Biochemist: The nanobody covers a largely helical surface of a probable cobalt-precorrin-6B C(15)-methyltransferase from Methanothermobacter thermautotrophicus, along with a strand and a loop. Numbering is sequential along each chain.

The target is: MIPDDEFIKNPSVPGPTAMEVRCLIMCLAEPGKNDVAVDVGCGTGGVTLELAGRVRRVYAIDRNPEAISTTEMNLQRHGLGDNVTLMEGDAPEALCKIPDIDIAVVGGSGGELQEILRIIKDKLKPGGRIIVTAILLETKFEAMECLRDLGFDVNITELNIARGRALDRGTMMVSRNPVALIYTGVSHENKD

The starting nanobody is: EVQLVESGGGVVQPGGSLRLSCAASGFTISNSINYWYRQAAGIERELIASISLGGITSYVDSVKGRFTISRDNSENTMYLQMNSLRAEDTGLYYCASKILGPNGILDPPRYWGQGTLVTVSS

This is the structural model for those sequences.
């Protein structure tokens, strides 16, 4: 995992996704060297960079051109990116242009979550995994309902992370905003 | 046809300053992510500075505080201002760009200049 402080930051771009959250995303995604992955709402590139070191191909999508820039600059800084295609634009349109995928991580939807997940399902290979990250209660509910309506078994895990910060007088625990992961299970039939 | 042409290299004493220019043609420099790389003899080309589409800059630690990347959109040119030069800054300096295409895809090929030589010696 790349430490959070090793990312180039941009005030107009969210992220990176906290390292602890990226760890769990990678654990749930189970990336393989032959996998094709998509990162919807790539932001600063935290998830994109972790996928780029683990899979065959990553498609990273964001509406914000500065997110595309920041992810690209981070890829180059970490010696990654030969297997990454960066796409600036609306996620539903961009998703229609990519090949079938093994892994989808959805970090930002721009109010189009249902359409995004429907397109992802249509492109998902057997044994494919979907992970949605969410801060807002409404997004958590929408993701769970939409994935269930699409026929997936759905799980949710919420991470509450506090990091120790050294002060002259001792260590202060500093909480981060909770992040939920809404994710699908790997089908046992796809193994056959 | 995309071209990048560096200029401004030369010989300078330690502690001196130099300004490199990279003139772009065939694309608008503000619609690209821009880089400076350097290559010392016998070493792989290393990234030293970058600038985003919106002008956010980043530097490697060895040049931070001494070098400044910038661009002038009216001249379609990017720059590298190098101050407090050291002997270890000697090398061939390359500009590079990645261009955001009209289809929204950041073009995987990076376009390169030919390089300009900087020599820091007493």
């Amino acid at each position: 995992m790349i430490p959070d402080d090793e990312f180039i930051k941009n005030p107009s771009v969210p992220g990176p996704t906290a390292m602890e959250v990226r760890c769990l995303i990678m654990c749930l995604a189970e990336p393989g060297k032959n996998d094709v992955a998509v990162d919807v709402g790539c932001g600063t590139g935290g998830v994109t960079l972790e996928l780029a070191g683990r899979v065959r191909r990553v498609y990273a999508i964001d509406r914000n051109p500065e997110a595309i820039s920041t992810t690209e600059m981070n890829l180059q800084r970490h010696g990654l990116g030969d297997n990454v295609t960066l796409m600036e634009g609306d996620a539903p349109e961009a998703l229609c242009k990519i090949p079938d995928i093994d892994i989808a991580v959805v970090g930002g939807s721009g109010g189009e979550l249902q359409e995004i997940l429907r397109i992802i399902k249509d492109k998902l290979k057997p044994g494919g995994r979907i992970i949605v990250t969410a801060i807002l209660l409404e997004t958590k509910f929408e993701a769970m309902e939409c994935l269930r309506d699409l026929g997936f078994d759905v799980n949710i895990t919420e991470l509450n992370i506090a990091r120790g910060r050294a002060l002259d007088r001792g260590t202060m625990m500093v909480s981060r905003n909770p992040v939920a992961l809404i994710y699908t299970g790997v089908s046992h039939e796809n193994k056959d | 046809e995309v071209q990048l042409v560096e200029s401004g290299g030369g010989v300078v004493q330690p502690g001196g300053s130099l300004r490199l220019s990279c003139a772009a043609s065939g694309f608008t420099i503000s619609n690209s992510i821009n880089y400076w790389y350097r290559q010392a003899a016998g070493i792989e080309r290393e990234l030293i500075a970058s600038i985003s589409l919106g002008g956010i800059t980043s530097y490697v630690d060895s040049v931070k505080g001494r070098f400044t990347i910038s661009r002038d959109n009216s001249e379609n040119t990017m720059y590298l201002q190098m101050n407090s030069l050291r002997a270890e800054d000697t090398g061939l300096y390359y500009c590079a760009s990645k261009i955001l295409g009209p289809n929204g895809i950041l073009d995987p090929p990076r376009y390169w200049g030919q390089g300009t030589l900087v020599t820091v010696s007493s």

Structural biologist: Every structure here is predicted, and every verdict on binding is computed from those structures rather than measured.

Biochemist: What does G104Y+I105V+L106I do in CDR3?

Structural biologist: Binder G104 and L106 pair backbones with target E88 and L86. I105 touches target M87, and L106 rests against I68 and E72. The variant is strongly disfavored by the calculation. Y104 adds contacts, but I106 loses leucine's packing and backbone bond, which may matter more.

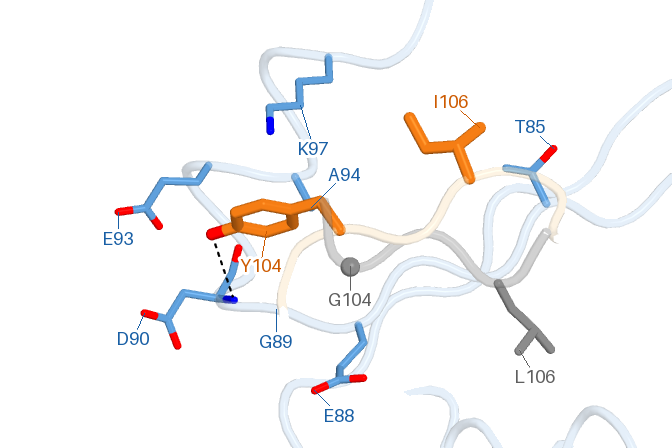
G104Y and L106I near target T85, E88 and E93, with old side chains gray, new ones orange and target residues blue. Only one of the repeated predictions is pictured each time, with dashes for its possible hydrogen bonds; some don't hold up in repeat predictions, and the text doesn't count them.

Biochemist: And Y35K+L53H+I105T?

Structural biologist: In CDR1, Y35 hydrogen-bonds to target E72; CDR2's L53 covers target P65 and S69; I105 meets M87. Binding is far less likely, by the model. No reliable arrangement emerges, so contacts cannot explain why.

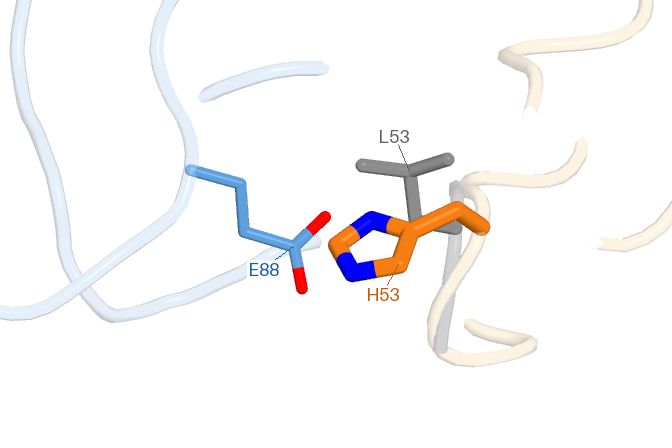
L53H with target E88, the old binder overlaid on the new pose.

Biochemist: What about I56H+L100H+G104Y?

Structural biologist: Binder I56 touches target N10, while L100 grazes E88 and G104 bonds to its backbone. These mutations are expected to hurt badly. The nanobody's placement becomes uncertain, leaving the cause open.

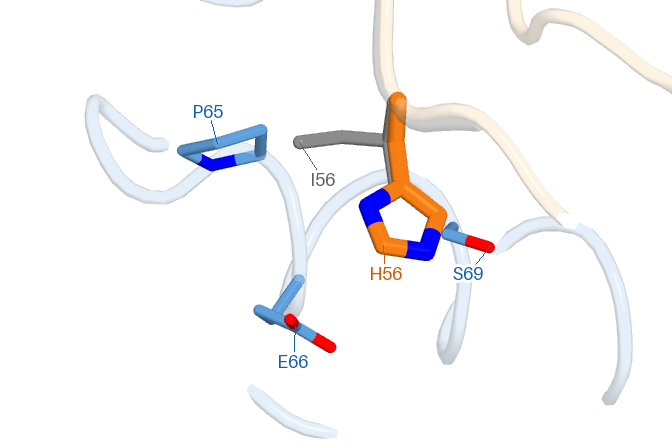
I56H with target P65, E66 and S69, the binders superimposed.

Biochemist: And I51Y+S52Y+S58L, within CDR2?

Structural biologist: I51 brushes target M73, and the serines hydrogen-bond to target E66 and R77. This is predicted to destabilize the complex greatly. The pose is unreliable, though larger residues may crowd those polar sites.

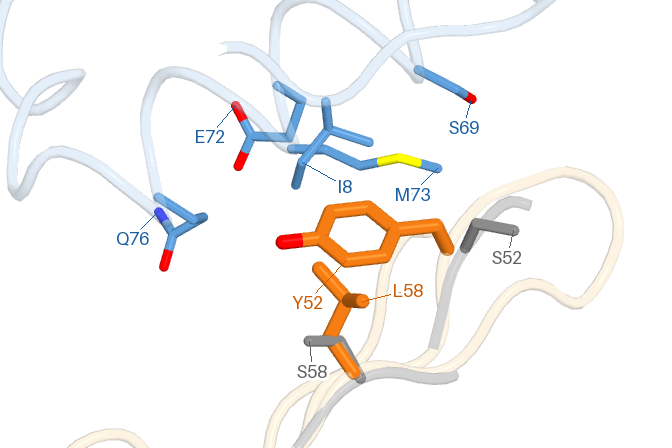
S52Y and S58L with target I8, M73 and Q76, the binders superimposed.

Biochemist: How does L53G+I56V+R110K fare?

Structural biologist: Binder L53 covers target P65 and S69, I56 meets N10, and CDR3's R110 hydrogen-bonds to target Q76. The calculation heavily disfavors it. K110 keeps that bond, but G53 and V56 make little contact, and packing on target M73 and Q76 thins elsewhere. No single mutation can be blamed.

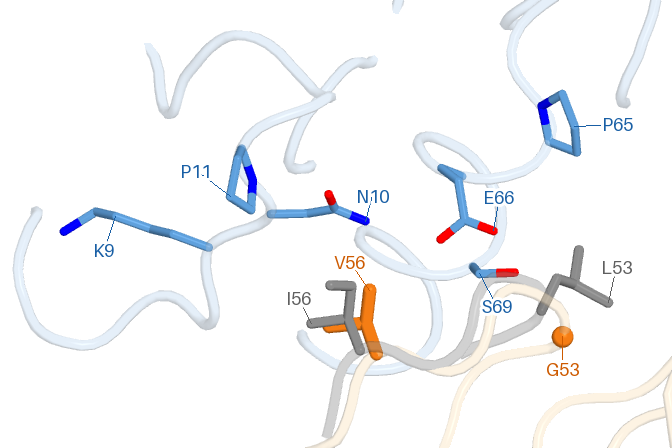
I56V and L53G near target N10, P65 and S69.

Biochemist: And N31R+L53I+S58D+P108R?

Structural biologist: Binder N31 and P108 lack steady partners, L53 covers P65 and S69, and S58 touches target I8 and R77. This is expected to help slightly, and it becomes the best design so far. R31, D58 and R108 form salt bridges with target E88, R77 and E72 respectively, while I53 keeps leucine's contacts. Matching charges probably contribute.

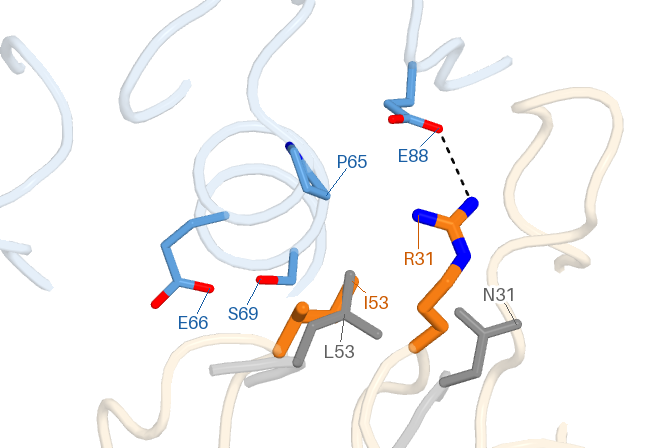
L53I and N31R near target P65, S69 and E88.

Biochemist: From there, what of Y35Q+S52R+I53K+R110L?

Structural biologist: Binder Y35 and R110 now both bond to target Q76, S52 bonds to E66, and I53 covers P65 and S69. By the model, the variant is much less likely to bind. It finds no dependable placement; disrupted hydrogen bonds are one possible cause.

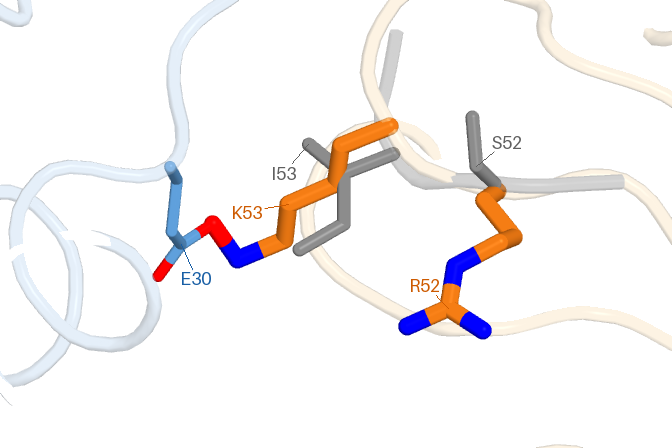
I53K and S52R with target E30, the binders superimposed.

Biochemist: What about I56T+D107S+P109D?

Structural biologist: Binder I56 leans on target N10, and the two CDR3 residues have no lasting contact. The calculation favors this variant, so it carries forward. T56 still touches N10 and adds a hydrogen bond to target E66, suggesting that a hydroxyl suits this polar spot. S107 and D109 remain without partners but could influence the loop's shape.

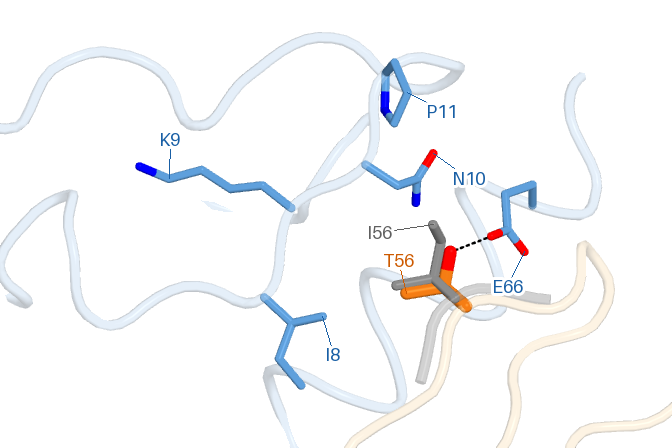
I56T near target N10 and E66.

Biochemist: And I53G+T56V+R108K?

Structural biologist: Binder I53 covers P65 and S69, T56 bonds to E66, and R108 to target D82's backbone. Predicted binding is about unchanged, so the best design so far stays. V56 loses the E66 bond, G53's backbone makes one, and K108 still reaches D82. Gains and losses may cancel.

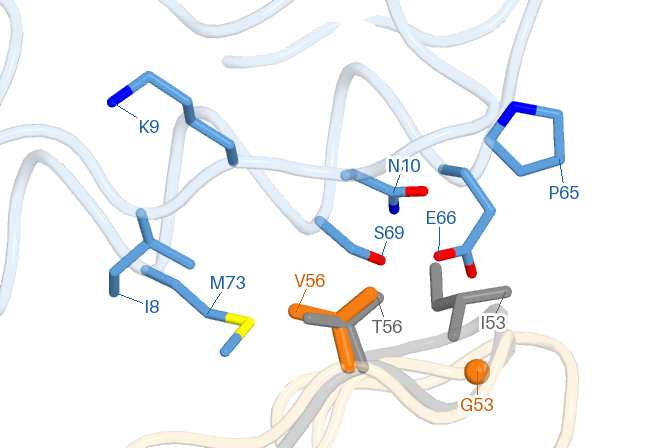
T56V and I53G near target N10, P65 and E66.

Biochemist: How about I29F+I53G+R108P?

Structural biologist: CDR1's I29 has no steady partner, while I53 and R108 hold the contacts just described. The set is predicted to stabilize the complex slightly and is kept. F29 and P108 make no lasting contact, G53 only skims the target, and T56 switches its hydrogen bond from E66 to N10. These contacts don't explain the gain.

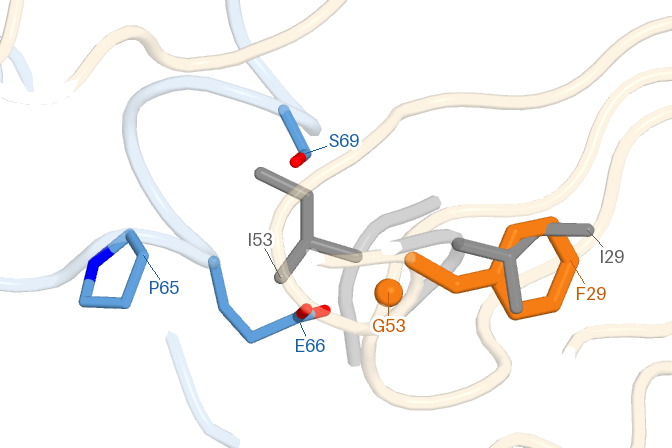
I53G and I29F with target P65, E66 and S69.

Biochemist: And R31N+S50W+G54K+R110S?

Structural biologist: Binder R31 pairs with target E88, S50 grazes M73, G54's backbone bonds to E66, and R110 holds E72 and Q76. Expected binding falls sharply. W50 gains packing on target I8 and M73, and K54 keeps the backbone bond, but both arginine salt bridges vanish, plausibly outweighing that gain.

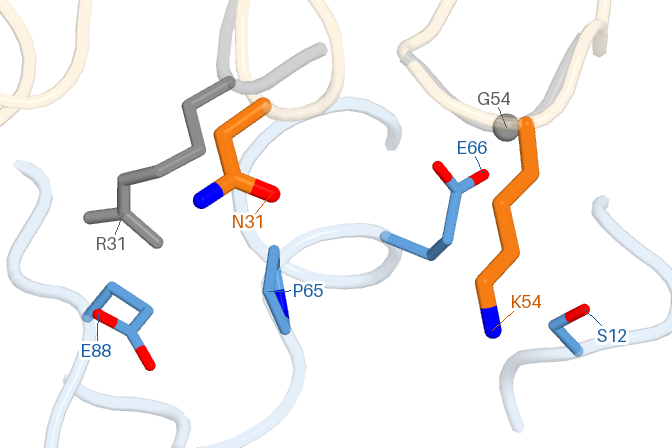
G54K and R31N near target P65, E66 and E88.

Biochemist: What does S50Y+S52K+T56H do?

Structural biologist: These small CDR2 residues lie against target M73, E66 and N10 respectively, the latter two through hydrogen bonds. The variant is strongly disfavored by the calculation. Its geometry is uncertain, so crowding by the larger side chains is only a guess.

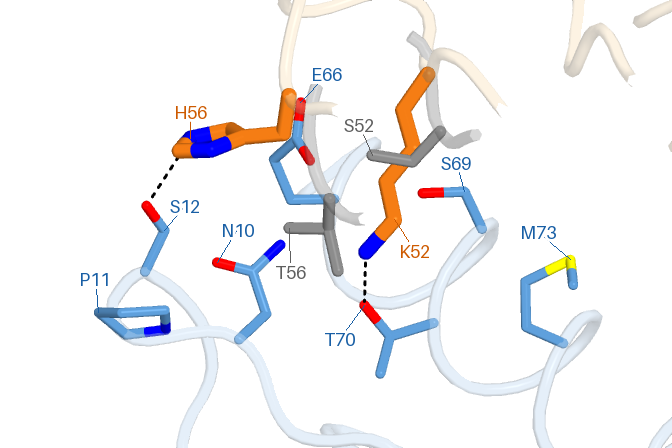
T56H and S52K with target N10, E66 and M73, the binders superimposed.

Biochemist: And G54N+L106W+R110H?

Structural biologist: Binder G54 bonds to target E66, L106 nestles among I68, E72 and L86, and R110 holds E72 and Q76. This is expected to hurt considerably. N54 bonds to E66, but S52 no longer does. W106 keeps the backbone pairing and bonds to E88, yet both it and H110 lose E72. Weaker engagement of that glutamate may be responsible.

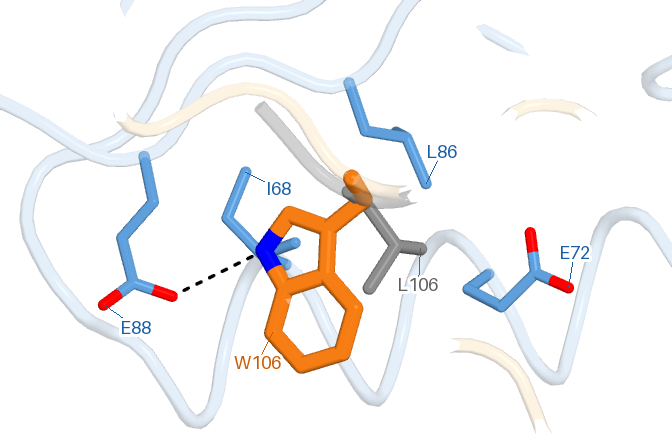
L106W among target I68, E72, L86 and E88.

Biochemist: What about I33Y+G54I+L100V+R110T?

Structural biologist: CDR1's I33 lies on target S69, E72 and M73, and L100 on P65 and E88; G54 and R110 bond as before. The model makes binding far less likely. No trustworthy pose results, though added bulk against the helix and the missing arginine could both contribute.

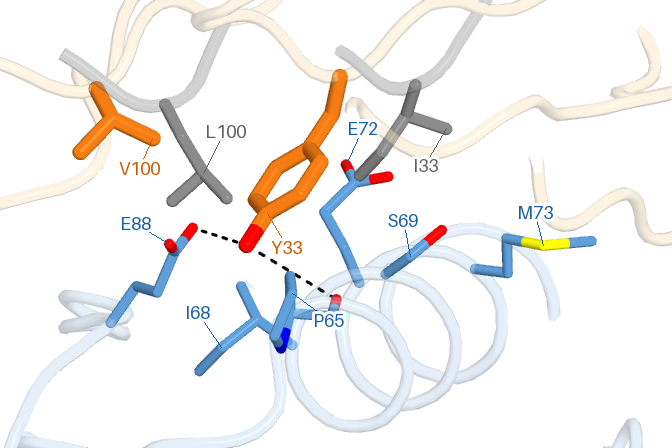
I33Y and L100V with target P65, E72 and M73, the binders superimposed.

Biochemist: Which design comes out best overall?

Structural biologist: The one carrying I29F+N31R+L53G+I56T+S58D+D107S+P109D, with position 108 back to proline. By the model, it is far more likely to bind than the start, and its interface is confidently predicted.

Its sequence is: EVQLVESGGGVVQPGGSLRLSCAASGFTFSRSINYWYRQAAGIERELIASISGGGTTDYVDSVKGRFTISRDNSENTMYLQMNSLRAEDTGLYYCASKILGPNGILSPDRYWGQGTLVTVSS

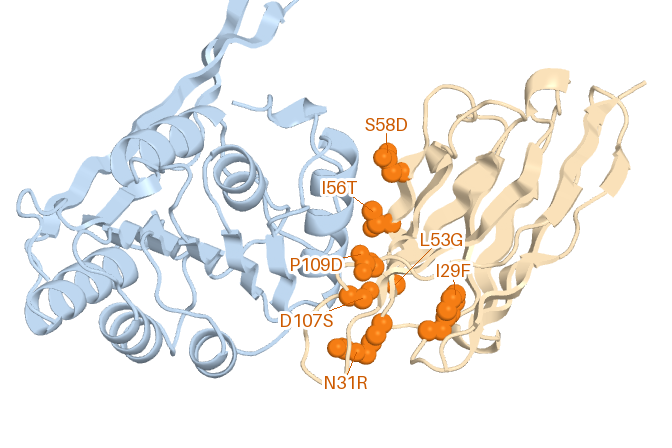
The whole final complex, target pale blue and binder pale orange, with side chains that differ from the start as orange spheres.

Biochemist: So what does this target want from a binder?

Structural biologist: The mutations come in groups, so individual roles are inferred. The predictions favor complementary charges: binder R31 against target E88, D58 against R77, and K98 and R110 against E72. They favor aliphatic packing from binder I33, L47, L100 and L106, with the backbones of 104 and 106 paired to the target strand. In CDR2 they favor small residues, S52, G54 and T56, hydrogen-bonding to target E66 and N10, while position 53 can do without a side chain. Avoid bulk at binder positions 50, 52 and 54, and avoid replacing L106 or R110: every variant that does so is predicted to be much worse.